Engineer: Which surface of the target does the binder cover? The target is a PepSY domain-containing protein from Hyphomicrobiales, possibly a single domain of it, and the binder is an antibody Fv.

Target sequence: MSRTQVETAPADLQLLCANAAAKASGVDSTKILPVSSNKIDSKTYQVELDASGKKPSCLVDTEGNVLSVKEA

Starting binder: VH: EVKLHQSGAELVNPGASVKISCKAPGYTSTYIIIEWVKQRPGHGLEWIGEILLANGKTNYNEKFKDKATFTADTSSNTAYMQLSSLTSDDSAVYYCAKDMYRYWGQGTTVTVSS VL: DIELTQSPSSMYASLGERVTITCKASQDISYYLNWFQQKPGKSPKTLIYHSTILKDGVPSRFSGSGSGQDYSLIISSLEFEDMGIYYCLQLAKTPETFGGGTKLELK

Analyst: It covers a helical face running from D12 to A24, the nearby D28 to T30 stretch, and a loop and strand from N65 to V69. Structures and binding changes alike come from computational prediction, not laboratory measurement. HC and LC mark the binder's heavy and light chains, and residues without either label are the target's. Numbering is sequential along each chain and follows no antibody scheme.

Engineer: HC Y31, in CDR-H1, lies against target V66, L67, S68 and V69. If the binder carries HC Y31→G, does binding get stronger?

Analyst: No, it is predicted to weaken instead. No reliable pose emerges for this variant, but glycine has no side chain, so the likely cost is the packing along the strand.

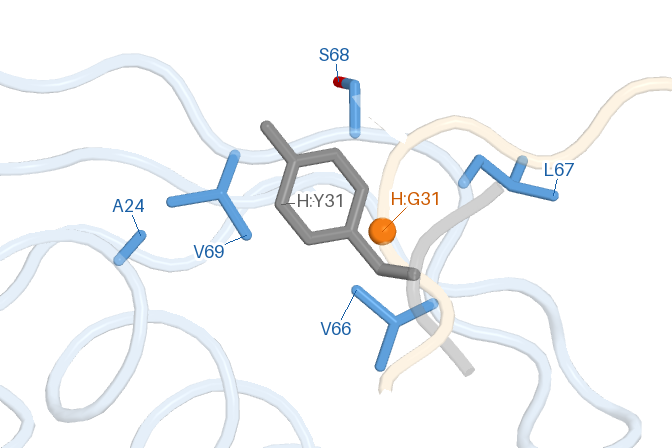
HC Y31→G, with the old side chain in gray, the new residue in orange, and target A24 and V66 to V69 in blue. These views use one predicted model apiece and draw its polar contacts as dashes; the text counts only contacts that most of the models share.

Engineer: How does HC Y31→H, at that same strand contact, affect the thermodynamic favourability of binding?

Analyst: Predicted favourability drops sharply from the starting design, and the pose is uncertain. A ring alone seems insufficient: histidine is smaller and more polar, and may cover the strand poorly.

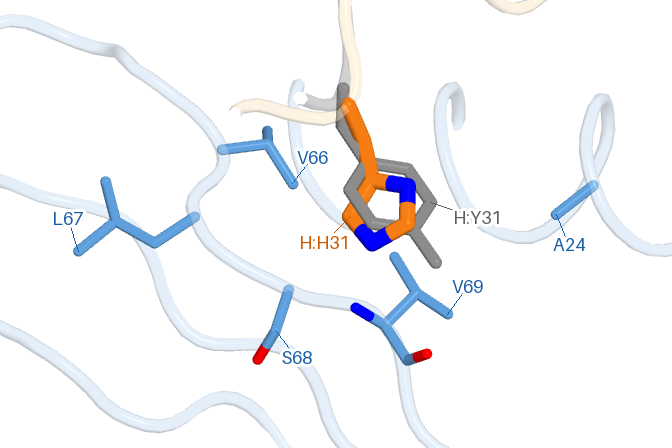
HC Y31→H, with target A24 and V66 to V69.

Engineer: HC R102, in CDR-H3, rests on target L16. How does HC R102→K change engagement?

Analyst: It greatly weakens modelled engagement, leaving no dependable contacts to read. The positive charge is preserved, which suggests that arginine's reach or its flat guanidinium group matters here.

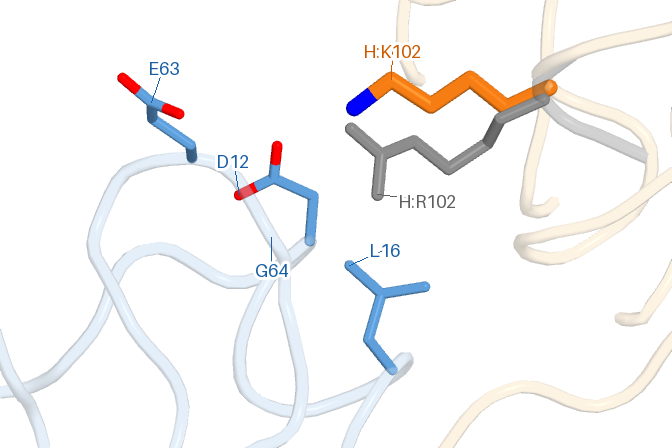
HC R102→K laid onto the earlier design's pose, with target D12, L16, E63 and G64.

Engineer: LC A92, in CDR-L3, only grazes target D28, S29 and T30. Does the LC A92→W variant bind less or more avidly than the best design so far?

Analyst: Far less avidly, by prediction. Its placement is unresolved, but tryptophan may simply be too large where these two surfaces approach. A light contact need not mean there is room to fill.

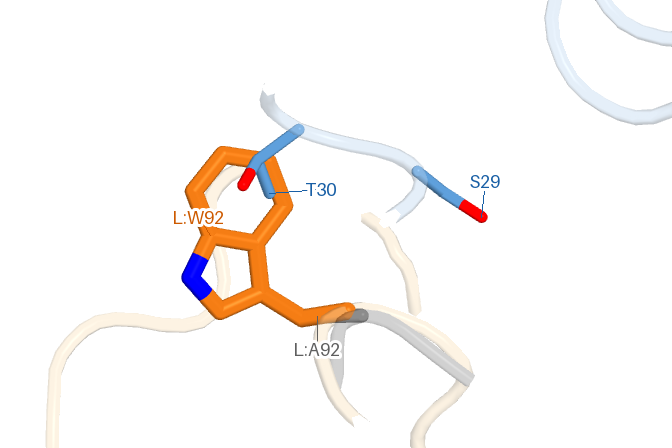
LC A92→W laid onto the earlier design's pose, with target S29 and T30.

Engineer: HC K98, in CDR-H3, just brushes target N65. Would HC K98→H make binding stronger?

Analyst: No, computed binding is much weaker, with no trustworthy pose. So faint a contact does not explain the loss. The lysine might instead support the shape of its own loop.

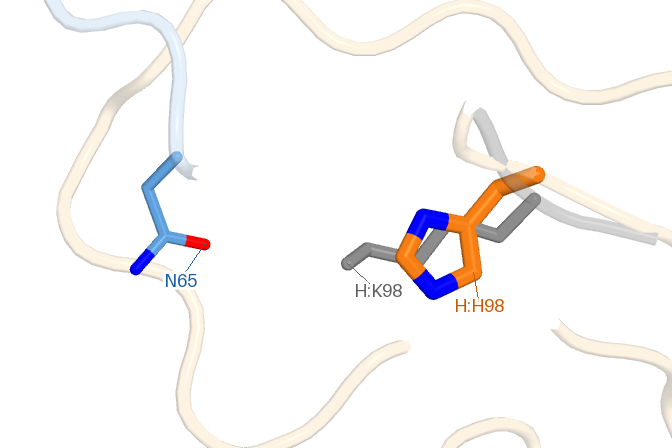
HC K98→H laid onto the earlier design's pose, with target N65.

Engineer: LC Y32, in CDR-L1, hydrogen bonds to the backbone of target S29 and sits against S29 and T30. What does LC Y32→L do to the favourability of binding?

Analyst: It falls steeply in the prediction, and the new contacts are uncertain. Leucine offers neither a hydroxyl nor a flat ring, so it probably suits this polar patch poorly.

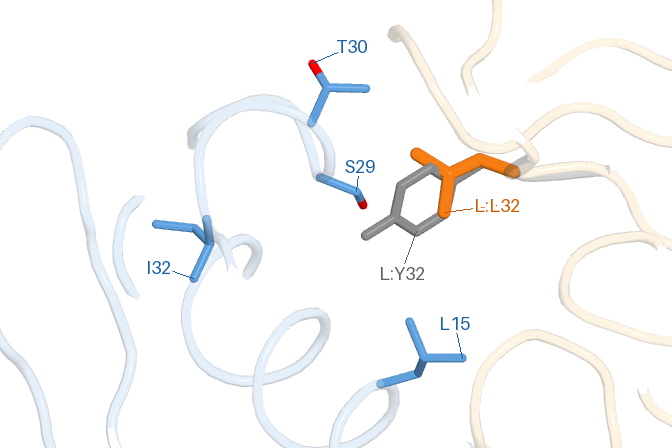
LC Y32→L laid onto the earlier design's pose, with target L15, S29, T30 and I32.

Engineer: HC I33, in CDR-H1, meets N19, A20 and K23 on the target helix. How does HC I33→D alter engagement?

Analyst: It weakens predicted engagement. The aspartate touches only K23, and although HC E35 gains a salt bridge to that lysine, HC M100 loses contact with L15. A plausible cost is burying another negative charge beside the helix, where the binder is already acidic.

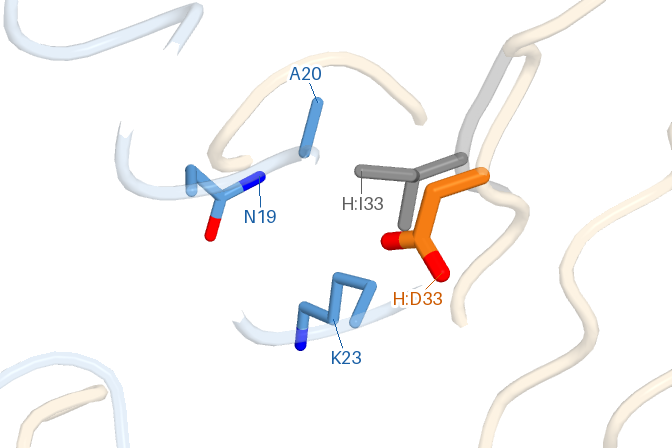
HC I33→D, with target N19, A20 and K23.

Engineer: This step returns to HC R102, which leans on target L16. Is the HC R102→F variant less or more avid?

Analyst: It is expected to be much less avid, and it has no settled pose. Neither an aromatic ring nor lysine's charge replaces arginine, so the position seems to need its combination of shape and polarity.

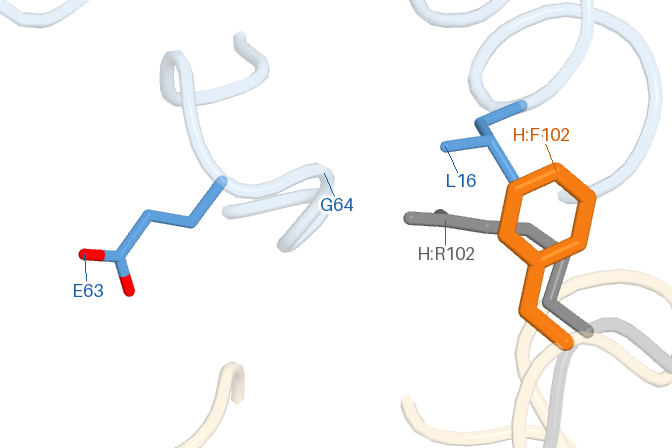
HC R102→F laid onto the earlier design's pose, with target L16, E63 and G64.

Engineer: LC E96, in CDR-L3, forms a salt bridge with target K23. With LC E96→Y, does binding get stronger?

Analyst: No, predicted binding weakens greatly. The variant cannot be placed reliably, but a neutral tyrosine cannot keep the salt bridge, and its bulk may add to the cost.

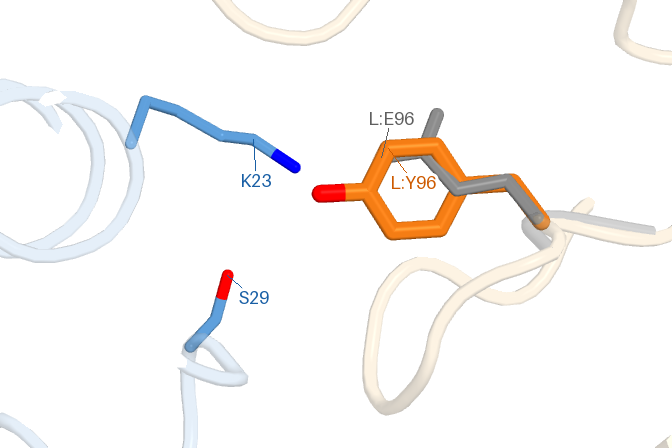
LC E96→Y laid onto the earlier design's pose, with target K23 and S29.

Engineer: HC I32, in CDR-H1, makes no consistent contact with the target. How is favourability affected by HC I32→L?

Analyst: Computed favourability goes down, so the starting design remains the best so far. Leucine makes no consistent contact either, but neighbouring HC I33 loses N19 while HC E35 gains a salt bridge to K23. The effect looks indirect, perhaps a shift in how the loop sits.

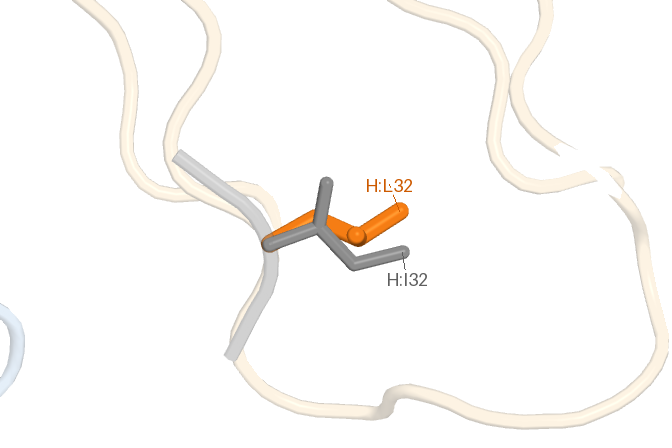
HC I32→L, with no target residue close enough to be drawn.

Engineer: HC D99, in CDR-H3, makes only glancing contact with target L16 and G64. How does HC D99→Q change engagement?

Analyst: It greatly strengthens modelled engagement, and the substitution is carried forward. Glutamine fits against L16 and G64 and hydrogen bonds to the backbone of E63 and G64. Elsewhere, HC R102 gains a salt bridge to D12 and HC I33 loses N19. Glutamine is longer than aspartate, and its amide can donate hydrogen bonds, which likely lets it hold the loop backbone. Removing a negative charge near E63 may help too.

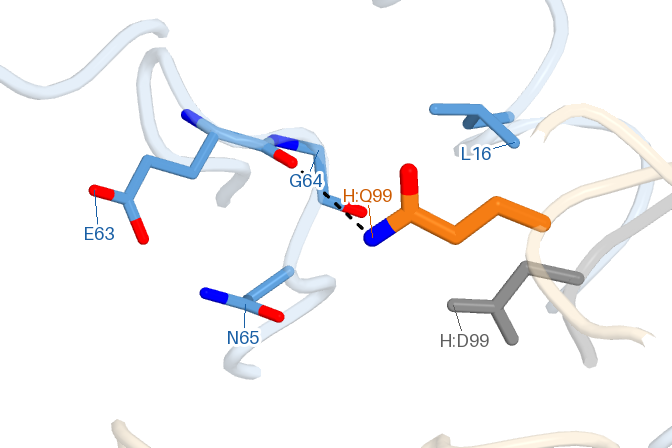
HC D99→Q, with target L16, E63, G64 and N65.

Engineer: Next door, HC M100 nestles against target L15, L16 and N19. Does the HC M100→L variant bind less or more avidly than the new best design?

Analyst: Less avidly, the prediction says. Leucine touches the same residues, but HC I33 loses A20, LC K93 loses D28, and LC A92 loses a backbone hydrogen bond with S29. Leucine's particular shape may seat the binder differently on the helix, disturbing contacts farther away.

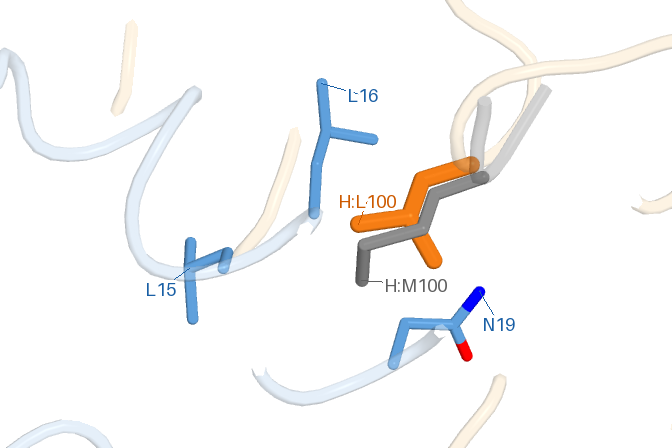
HC M100→L, with target L15, L16 and N19.

Engineer: LC H50, in CDR-L2, rests against target L15. If the binder carries LC H50→I, is binding stronger?

Analyst: No, it is predicted to be far weaker. Isoleucine touches D12 as well as L15, and HC Q99 gains a hydrogen bond to N65. However, HC R102 loses its salt bridge to D12, HC M100 loses L15, and HC Q99 loses its bond to the E63 backbone. A branched, nonpolar group beside D12 may upset the way CDR-H3 meets the target.

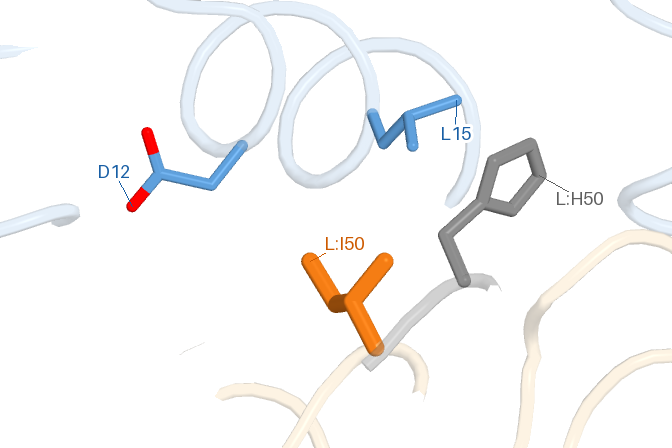
LC H50→I, with target D12 and L15.

Engineer: HC L52, in CDR-H2, covers target A24. What happens to favourability with HC L52→K?

Analyst: Modelled favourability drops a long way, and no clear pose emerges. Alanine presents only a methyl group, so a lysine here probably gives up water without finding a compensating charge. Repulsion from K23 could contribute.

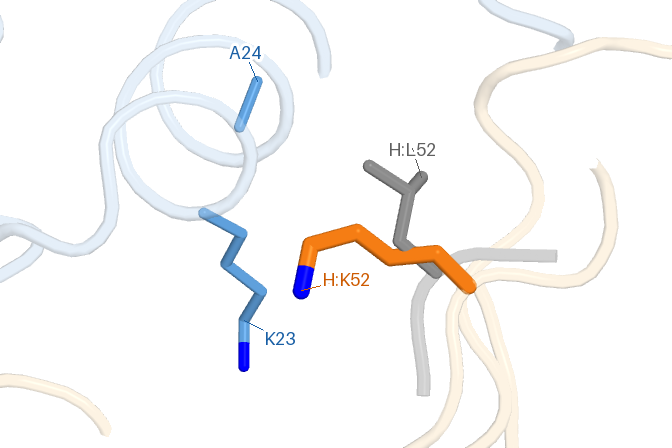
HC L52→K, with target K23 and A24.

Engineer: HC E50, also in CDR-H2, lies against target K23 and forms a salt bridge with it. How does HC E50→Y affect engagement?

Analyst: It strengthens predicted engagement, and it is kept alongside HC D99→Q. Tyrosine lies against K23 and hydrogen bonds to its backbone. HC E35 now forms a salt bridge with K23, and HC Q99 gains a hydrogen bond to N65. The ring probably suits the lysine's hydrocarbon stem, while HC E35 and LC E96 satisfy its charge.

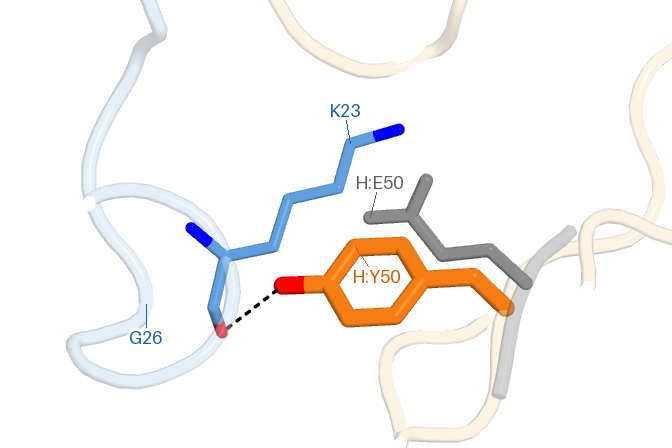
HC E50→Y, with target K23 and G26.

Engineer: In that design, HC M100 still contacts target L15, L16 and N19. Is the HC M100→I variant less or more avid?

Analyst: About equally avid, as computed, so methionine stays. Isoleucine keeps L16 and N19 but not L15. HC Y31 gains contact with A20, while HC Q99 loses its bond to N65 and LC I53 loses D12. These changes may roughly cancel. Given leucine's result, shape seems to matter as well as hydrophobicity, though the two substitutions start from different designs.

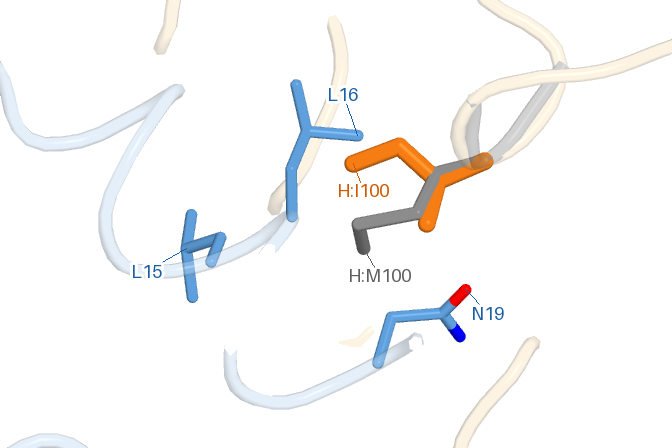
HC M100→I, with target L15, L16 and N19.

Engineer: HC I33 now touches target A20 and K23. Would HC I33→T make binding stronger?

Analyst: No, predicted binding stays about the same, and isoleucine is retained. Threonine touches only K23, just as aspartate does. That suggests the A20 contact is dispensable and aspartate's difficulty is its charge, although the surrounding design differs between those steps.

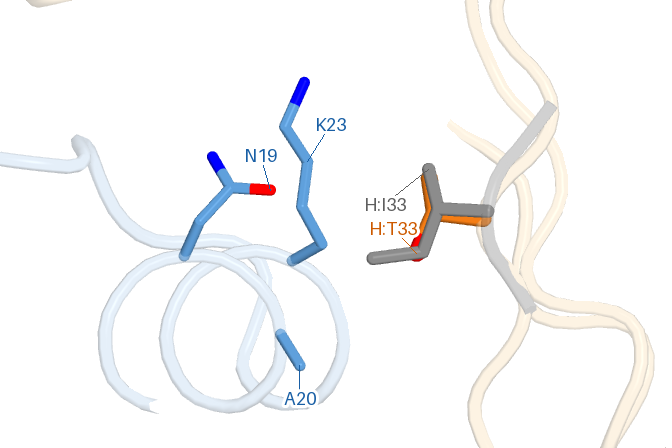
HC I33→T, with target N19, A20 and K23.

Engineer: Which design is best overall?

Analyst: The one carrying HC D99→Q and HC E50→Y. Its predicted binding is far better than the starting design's, and its interface is modelled with confidence.

Final binder: VH: EVKLHQSGAELVNPGASVKISCKAPGYTSTYIIIEWVKQRPGHGLEWIGYILLANGKTNYNEKFKDKATFTADTSSNTAYMQLSSLTSDDSAVYYCAKQMYRYWGQGTTVTVSS VL: DIELTQSPSSMYASLGERVTITCKASQDISYYLNWFQQKPGKSPKTLIYHSTILKDGVPSRFSGSGSGQDYSLIISSLEFEDMGIYYCLQLAKTPETFGGGTKLELK

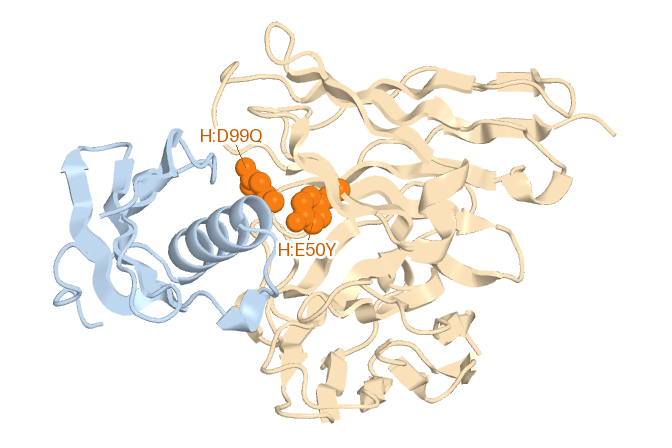
The whole final complex, with the target in pale blue, the binder in pale orange, and the substituted side chains HC Y50 and HC Q99 as orange spheres.

Engineer: What does this target want from a binder?

Analyst: The predictions favor hydrogen bonds to its exposed backbone, supported by packing. Glutamine at HC 99 supplies that at E63 and G64, as do tyrosines at HC 50 for K23, HC 31 for the V66 to V69 stretch, and LC 32 for S29.

They also favor partners for the charges on the helix: HC E35 and LC E96 around K23, and arginine at HC 102 beside D12, which also takes a hydrogen bond from LC Y49. The nonpolar surface is suited by methionine or isoleucine at HC 100 over L16, leucine at HC 52 over A24, and histidine at LC 50 beside L15. HC 33 accepts isoleucine or threonine.

The predictions disfavor aspartate at HC 33, lysine at HC 52, leucine at HC 100, isoleucine at LC 50, tyrosine at LC 96, great bulk at LC 92, and smaller replacements for the tyrosines at HC 31 and LC 32. They also favor keeping HC I32 and HC K98 despite their scant contact with the target, and caution even with swaps as mild as lysine for HC R102.